# Side-chain preferences of a minibinder against a YolD-like protein

The target was a YolD-like family protein from Niallia, with the sequence: MIKDRGTKKWTSIMLPELVEELRDAIYEEEYRTDKPIIDEYQQAEFDSLIDYAMEYNYPVEFTTWHDGYVSVAVGHVHYVDAVGKNFRIKLLDKYESLDRVYMSDVIDVKVIEPN

The starting design was a 77-residue minibinder: SFFELLAALMDEETRANFRREREALMEELGMSPEEFDAFLEAFVRGDEEKLRRLYARYPNRENFKIYRFFRRFLGNL

In silico complex, binder last:
């Protein structure tokens, strides 16, 4: 196989932008995950936990999957948009920031009970 | 009623559960059969505007219970 005379020209063709794009692609391939399958019984358990947390006003830790990536949101469910299929939560931060958690994205639910 | 029409399409065991769970939901929420049928029809038709008006009659937590009921029996419509 004949490259440009010497590997130095090959490496010099890889511009900084191309290197960054390659790193991003490797990161995406390495960290991207498949969506976990949530069966009917797991869904029912998540629903029961959320209902329980709303009844006692406990924070909920939502683990979500969106477009290949897992995220975590922790807050109080203050509104359920049943048509839009999302929870409106008040995050546990200084300003009680509002966020939306889409029901189809939820892959795990934990209730944060006092003590 | 729309409920009876849909119930007739279910197998015997599912229909019995549907009737039982319907009665439980209505009793817990104070929902009339007419309101239940309105929800059921709106869910089946995918009438989002109607659903939002129906949900507005109930507290936030109760809306989640109503949604879970219909999702269980009708799927994620």
């Amino acid at each position: 196989m004949i490259k440009d005379r010497g590997t130095k020209k090959w490496t010099s063709i890889m511009l900084p932008e191309l290197v960054e794009e390659l790193r991003d692609a490797i990161y995406e391939e390495e960290y991207r995950t498949d969506k976990p399958i949530i069966d009917e019984y797991q869904q029912a358990e998540f629903d029961s936990l959320i209902d329980y947390a709303m009844e006692y006003n406990y924070p909920v830790e939502f683990t979500t999957w969106h477009d290949g990536y897992v995220s975590v949101a922790v807050g109080h469910v203050h509104y359920v948009d049943a048509v839009g299929k999302n929870f409106r939560i008040k995050l546990l931060d200084k300003y009680e920031s509002l966020d939306r958690v889409y029901m189809s994205d939820v892959i795990d639910v934990k209730v944060i009970e006092p003590n | 009623s729309f409920f009876e029409l849909l119930a007739a399409l279910m197998d015997e065991e599912t229909r019995a559960n549907f009737r039982r769970e319907r009665e439980a939901l209505m009793e817990e929420l104070g929902m009339s059969p007419e309101e239940f049928d309105a929800f059921l029809e709106a869910f089946v038709r995918g009438d989002e505007e109607k659903l939002r008006r129906l949900y507005a009659r109930y507290p936030n937590r109760e809306n989640f219970k109503i949604y879970r009921f219909f999702r269980r029996f009708l799927g994620n419509l």

In the starting model, binder helix 5 lay across a target helix bearing D47, D51 and E55 and a strand bearing Y79 and V80, covering the hydrophobic surface between them. Binder helix 4 met the adjoining target loop at A82 and V83. All structures and outcomes described here were computed, and although plausible, they remain untested by experiment.

Each round applied one or two swaps to the best binder so far, called the parent sequence, and was judged against it.

## Helix 5 across the target's strand and helix

Round 1 introduced N63Q, and predicted affinity rose. Asparagine had only grazed target A82, whereas glutamine also brushed Y79 and V80. Its extra methylene may have carried the polar amide into a better position beside the strand. Q63 entered the parent sequence.

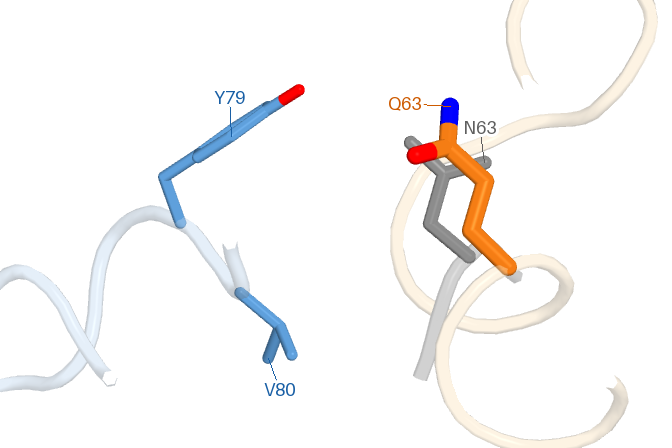
N63Q beside target Y79 and V80, with the old side chain in gray, the new one in orange and target residues in blue. In every panel, a dashed line is a polar contact in that particular model; the discussion ignores those that don't recur across predictions.

In round 2, N60F lowered predicted affinity. Binder N60 had rested against target Y79 and V80 and hydrogen-bonded to the V80 backbone. Phenylalanine added contacts with target M54 and H78 but could not form that bond, suggesting that broader packing was a poor substitute. N60 stayed.

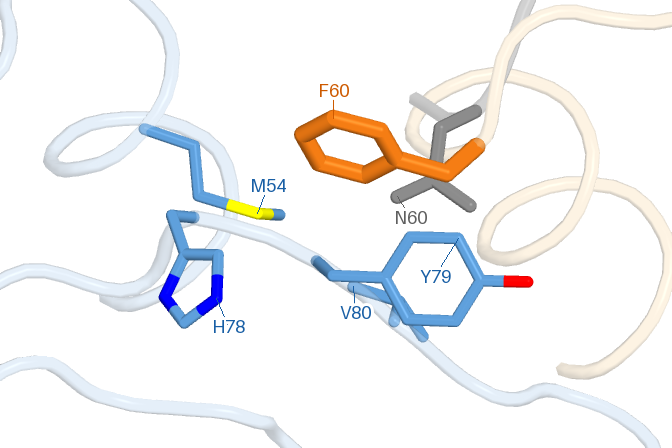
N60F with target M54, H78, Y79 and V80.

With F64I in round 3, predicted affinity fell steeply. The parent's ring sat among target D47, I50, D51, V80 and F87, and the variant could not be placed reliably. Isoleucine is hydrophobic too, but its shorter, branched shape probably could not fill the same space.

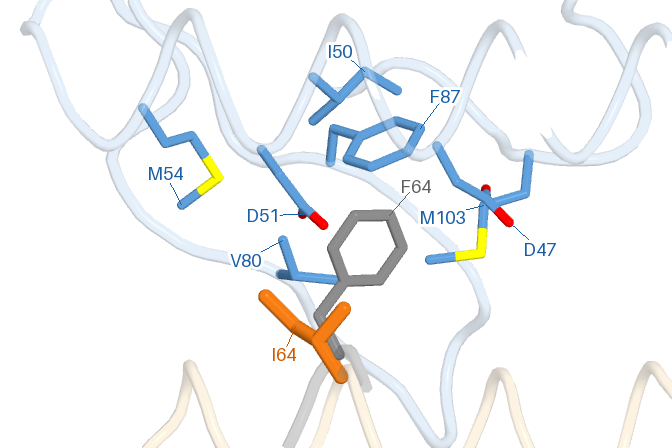
F64I among target D47, I50, D51, M54, V80, F87 and M103.

Round 4 tested R71K, which reduced predicted affinity. Lysine preserved the contact with target Q43 and the salt bridge to D47, and added a hydrogen bond to Q43. Binder K65 also gained a salt bridge to target D51, so the contacts did not explain the decline.

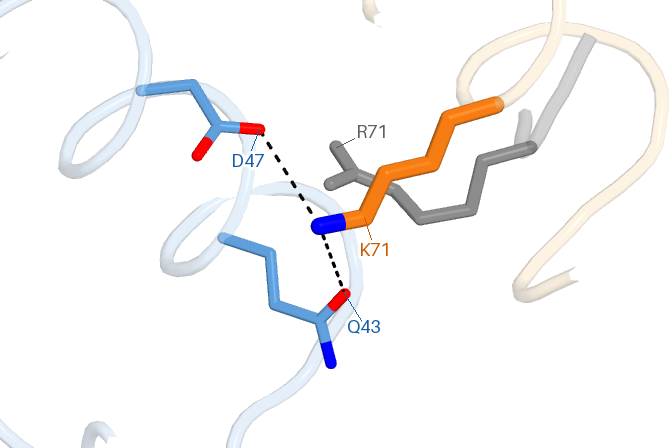
R71K with target Q43 and D47.

The pair N60P+F64Y in round 5 sent predicted affinity sharply down and left the binding arrangement uncertain. Proline lacks the amide that bonded to target V80, while tyrosine brings a hydroxyl to a largely nonpolar patch. Either swap, or both, could have been responsible.

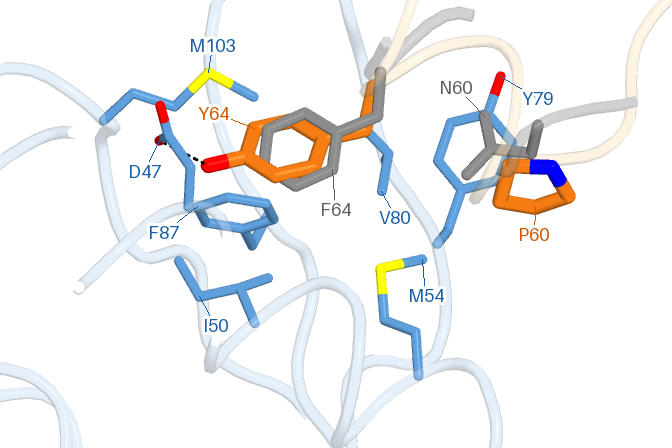
N60P+F64Y with target D47, I50, M54, Y79, V80, F87 and M103.

After Q63V in round 6, predicted affinity was essentially unchanged. Valine skimmed only target A82. Elsewhere, binder F64 gained contact with target M54 and binder K65 paired with target D51, while binder R61 lost its contact with M54. These shifts may have balanced out, and Q63 was retained.

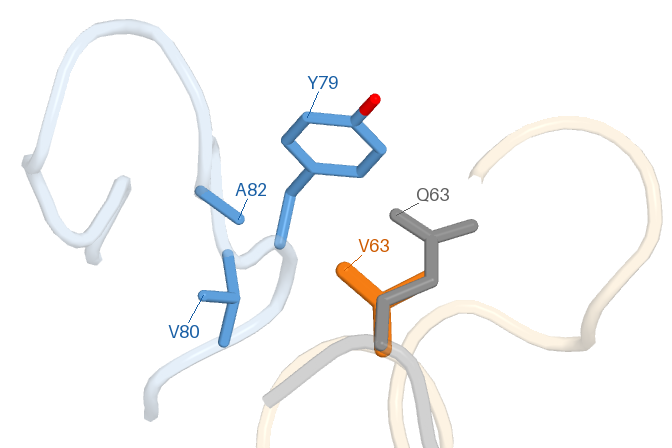
Q63V with target Y79, V80 and A82.

Round 7 brought N60Y and a fall in predicted affinity. Tyrosine lay against target H78, Y79 and V80 without the backbone hydrogen bond. As with N60F, binder F64 traded target D51 for M54 and M103, and binder Y67 lost target A82, suggesting that a ring here also disturbed neighboring contacts.

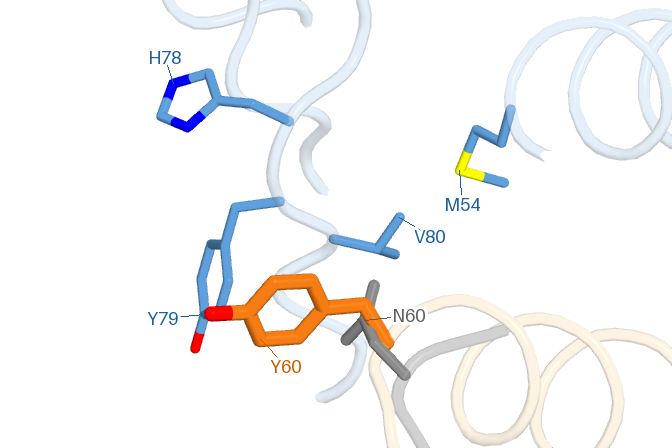
N60Y with target M54, H78, Y79 and V80.

## The loop contact and the binder's periphery

Y55W, in round 8, caused a large drop in predicted affinity. Tyrosine on binder helix 4 had nestled against target A82 and V83, but no dependable complex emerged with tryptophan. The larger indole may not have fitted against this loop.

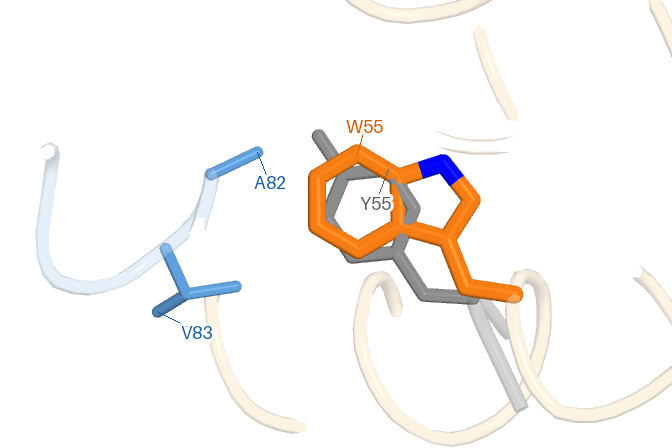
Y55W beside target A82 and V83.

Round 9 tried A38E, and predicted affinity stayed about level. Neither residue at this helix 3 position made a lasting contact with the target, so the added charge presumably had little to act on. The swap was not kept.

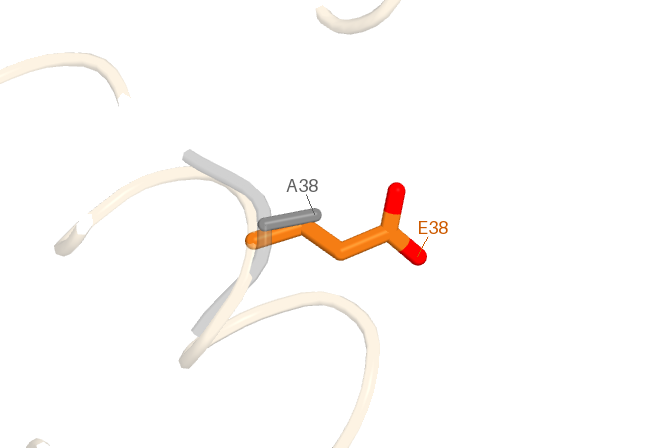
A38E, with no target residue near enough to be drawn.

## The central patch and its charged rim

When round 10 made the swap F64D, predicted affinity plunged, and the model could not settle on a binding mode. Aspartate removed the ring that had covered target I50, V80 and F87, and its charge would probably be repelled by target D47 and D51.

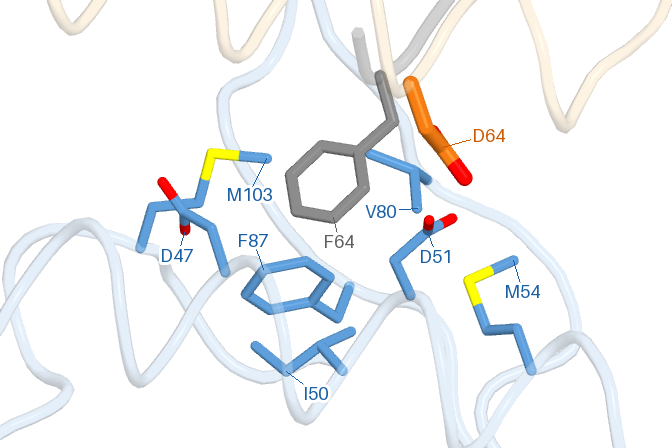
The F64D variant laid onto the earlier design's pose, with target D47, I50, D51, M54, V80, F87 and M103.

In round 11, N60D cut predicted affinity severely, with no trustworthy placement of the binder. Aspartate resembles asparagine in size but is charged and cannot donate a side-chain hydrogen bond. Loss of the bond to target V80, or the cost of burying a charge, could account for this.

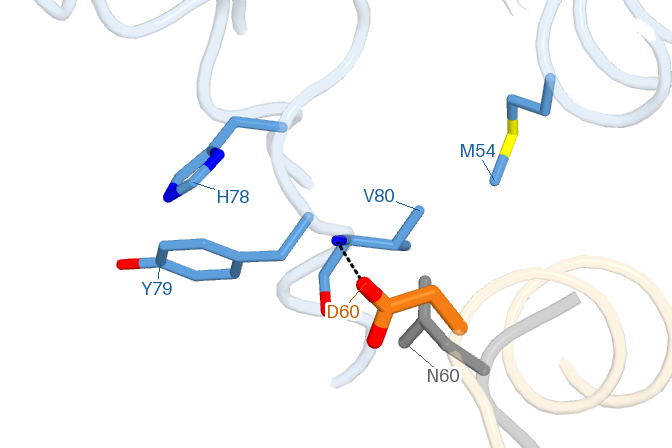
N60D with target M54, H78, Y79 and V80.

Round 12 combined R52T+R68E, and predicted affinity fell. T52 lost the salt bridge to target D81 and scarcely reached V83, while E68 gave up a hydrogen bond to the target D47 backbone and placed like charges together. The bridge from binder R61 to target E55 was among further losses, although binder R71 gained one to target E40. Poorer charge matching was a likely cause, but neither swap was tested alone.

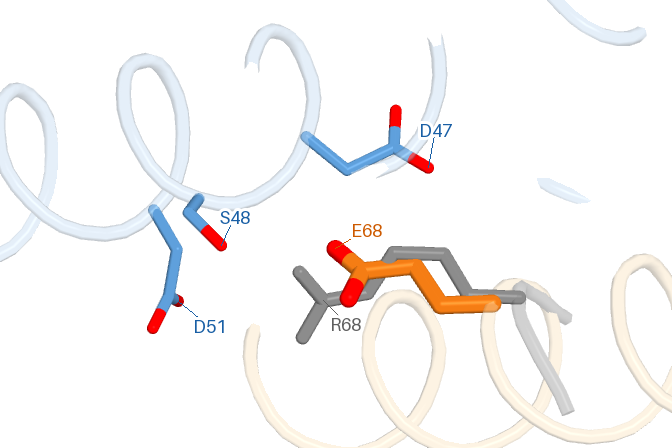
R68E with target D47, S48 and D51.

F64N followed in round 13, and predicted affinity dropped heavily, again without a reliable complex. Because asparagine is neutral, repulsion could not explain every loss at this position. The simpler inference was that the patch around target I50, V80 and F87 needed a large, flat, nonpolar partner.

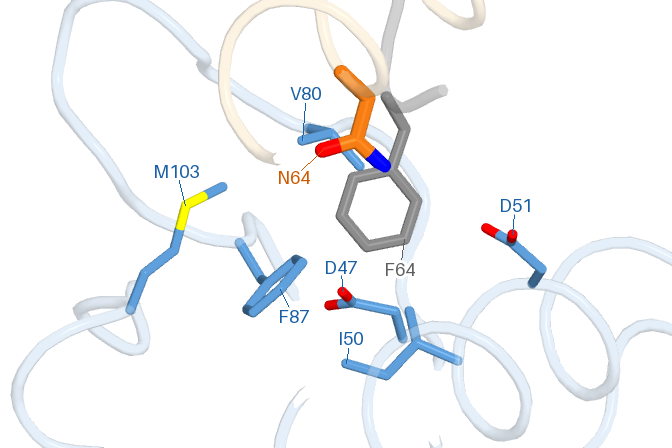
F64N among target D47, I50, D51, V80, F87 and M103.

## The flanks of helices 4 and 5

Round 14 combined L51E+R72K, and predicted affinity rose. Glutamate, like leucine before it, only brushed target V83. Lysine lost the salt bridge R72 had made to target E40, and a backbone hydrogen bond between binder L77 and target K85 disappeared. The contacts did not account for the gain, nor could it be assigned to either swap. Both joined the parent sequence.

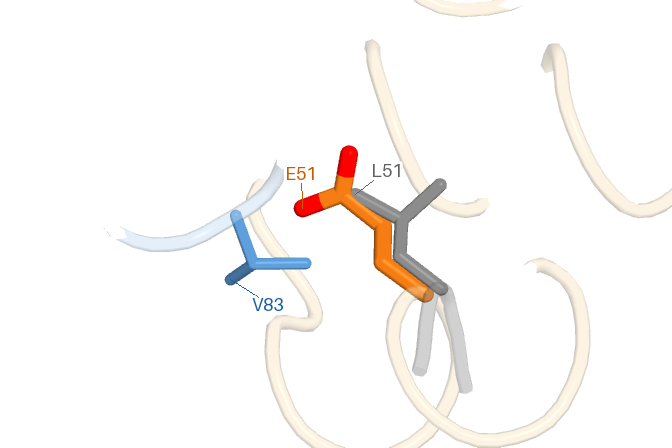
L51E beside target V83.

In round 15, F69M raised predicted affinity and was carried forward. Neither side chain touched the target consistently, but binder E51 now settled against target V83. The effect was probably indirect, with flexible methionine perhaps letting the binder's helices adjust.

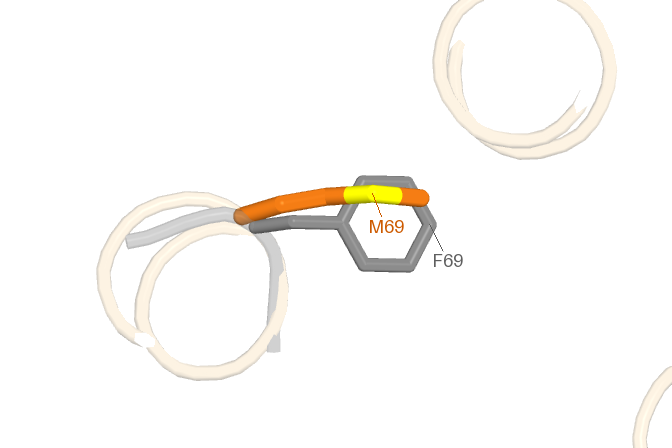
F69M, with no target residue near enough to be drawn.

## The binding face of helix 5

Round 16 tested Y67W, and predicted affinity fell sharply. Tryptophan met target A82 and M103 just as tyrosine had. Binder E51 lost its packing with target V83, while binder R68 gained a hydrogen bond to the target D47 backbone. The bulkier ring may have shifted the binder, though these small changes hardly explained so large a loss.

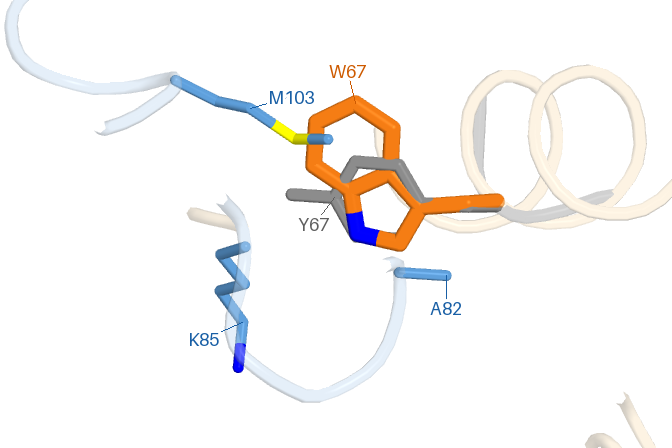
Y67W with target A82, K85 and M103, the old binder laid onto the new pose.

With Q63M in round 17 came a steep decline in predicted affinity. Glutamine had lightly touched target Y79 and V80, whereas methionine pressed against both and A82. Since the smaller valine had been tolerated in an earlier parent, crowding seemed a likelier cause than lost polarity.

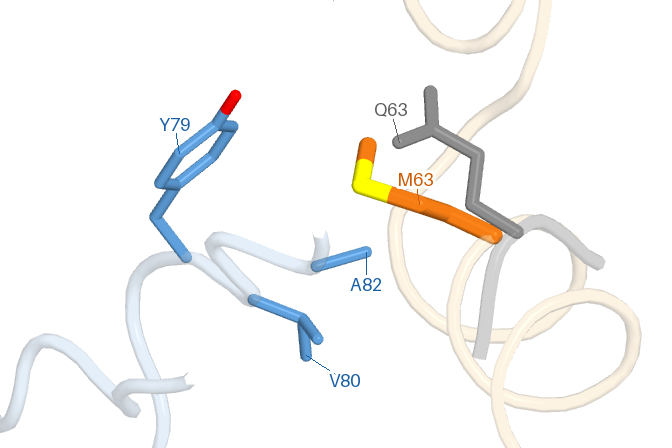
Q63M with target Y79, V80 and A82.

N60Q, in round 18, greatly reduced predicted affinity. Glutamine kept the contacts with target Y79 and V80, including the backbone hydrogen bond, while binder F64 lost target D51 and binder Y67 gained target K85. The bond alone was evidently insufficient, and asparagine's shorter reach may have set a better spacing between the chains.

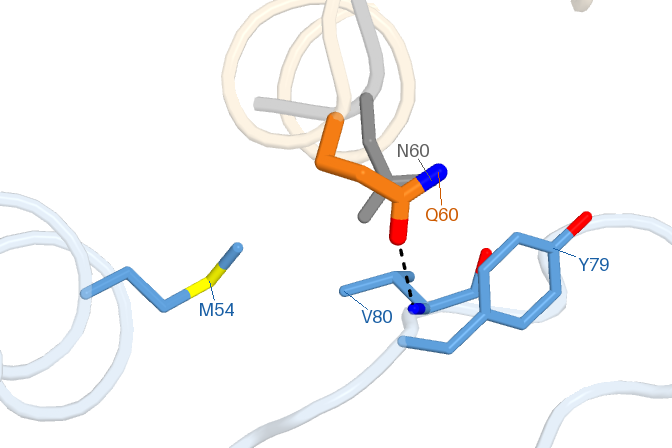
N60Q with target M54, Y79 and V80.

Round 19 applied E48Q+R71L, and predicted affinity fell far below that of the parent sequence, with no well-defined complex. Binder E48 had leaned on target V83, while R71 had met target Q43 and paired with D47. Leucine cannot form that salt bridge, a plausible cause, but a contribution from E48Q could not be excluded.

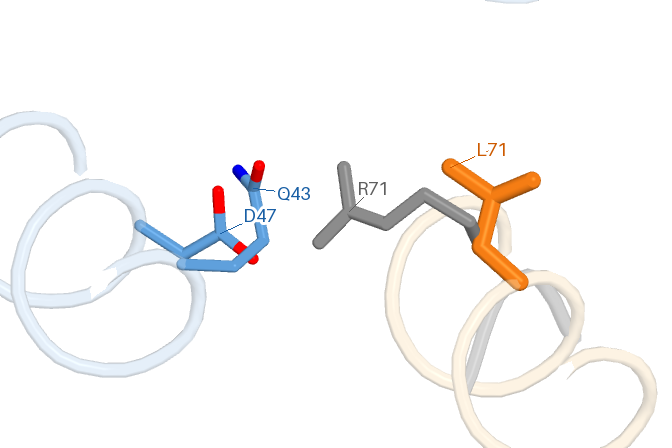
R71L with target Q43 and D47.

## The interface as a whole

The best design came from round 15 and carried L51E+N63Q+F69M+R72K. Its interface was modelled with confidence, and its predicted affinity was far above that of the start.

Its sequence was: SFFELLAALMDEETRANFRREREALMEELGMSPEEFDAFLEAFVRGDEEKERRLYARYPNREQFKIYRMFRKFLGNL

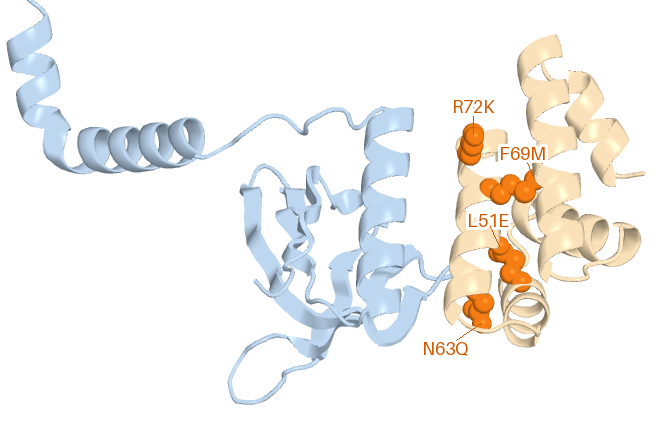
The final complex, with the target in pale blue, the binder in pale orange and side chains that differ from the start as orange spheres.

The predictions favored a binder built around phenylalanine at 64, covering target I50, V80 and F87, and a short neutral amide at 60, bonded to the V80 backbone. Tyrosines at binder positions 55 and 67 suited the surface around target A82. Binder arginines at 52, 61, 68 and 71 faced the acidic rim of target D81, E55, D51 and D47, although R61 was never varied and only R71 was tested alone.

Predicted gains came at the margins, from a lightly touching glutamine at 63, methionine at 69 and the pair L51E+R72K. The predictions argued against replacing N60 or F64, enlarging either tyrosine to tryptophan, placing methionine at 63, or giving up the rim arginines, even for lysine at 71. Against this target they favored preserving the central fit and varying its surroundings.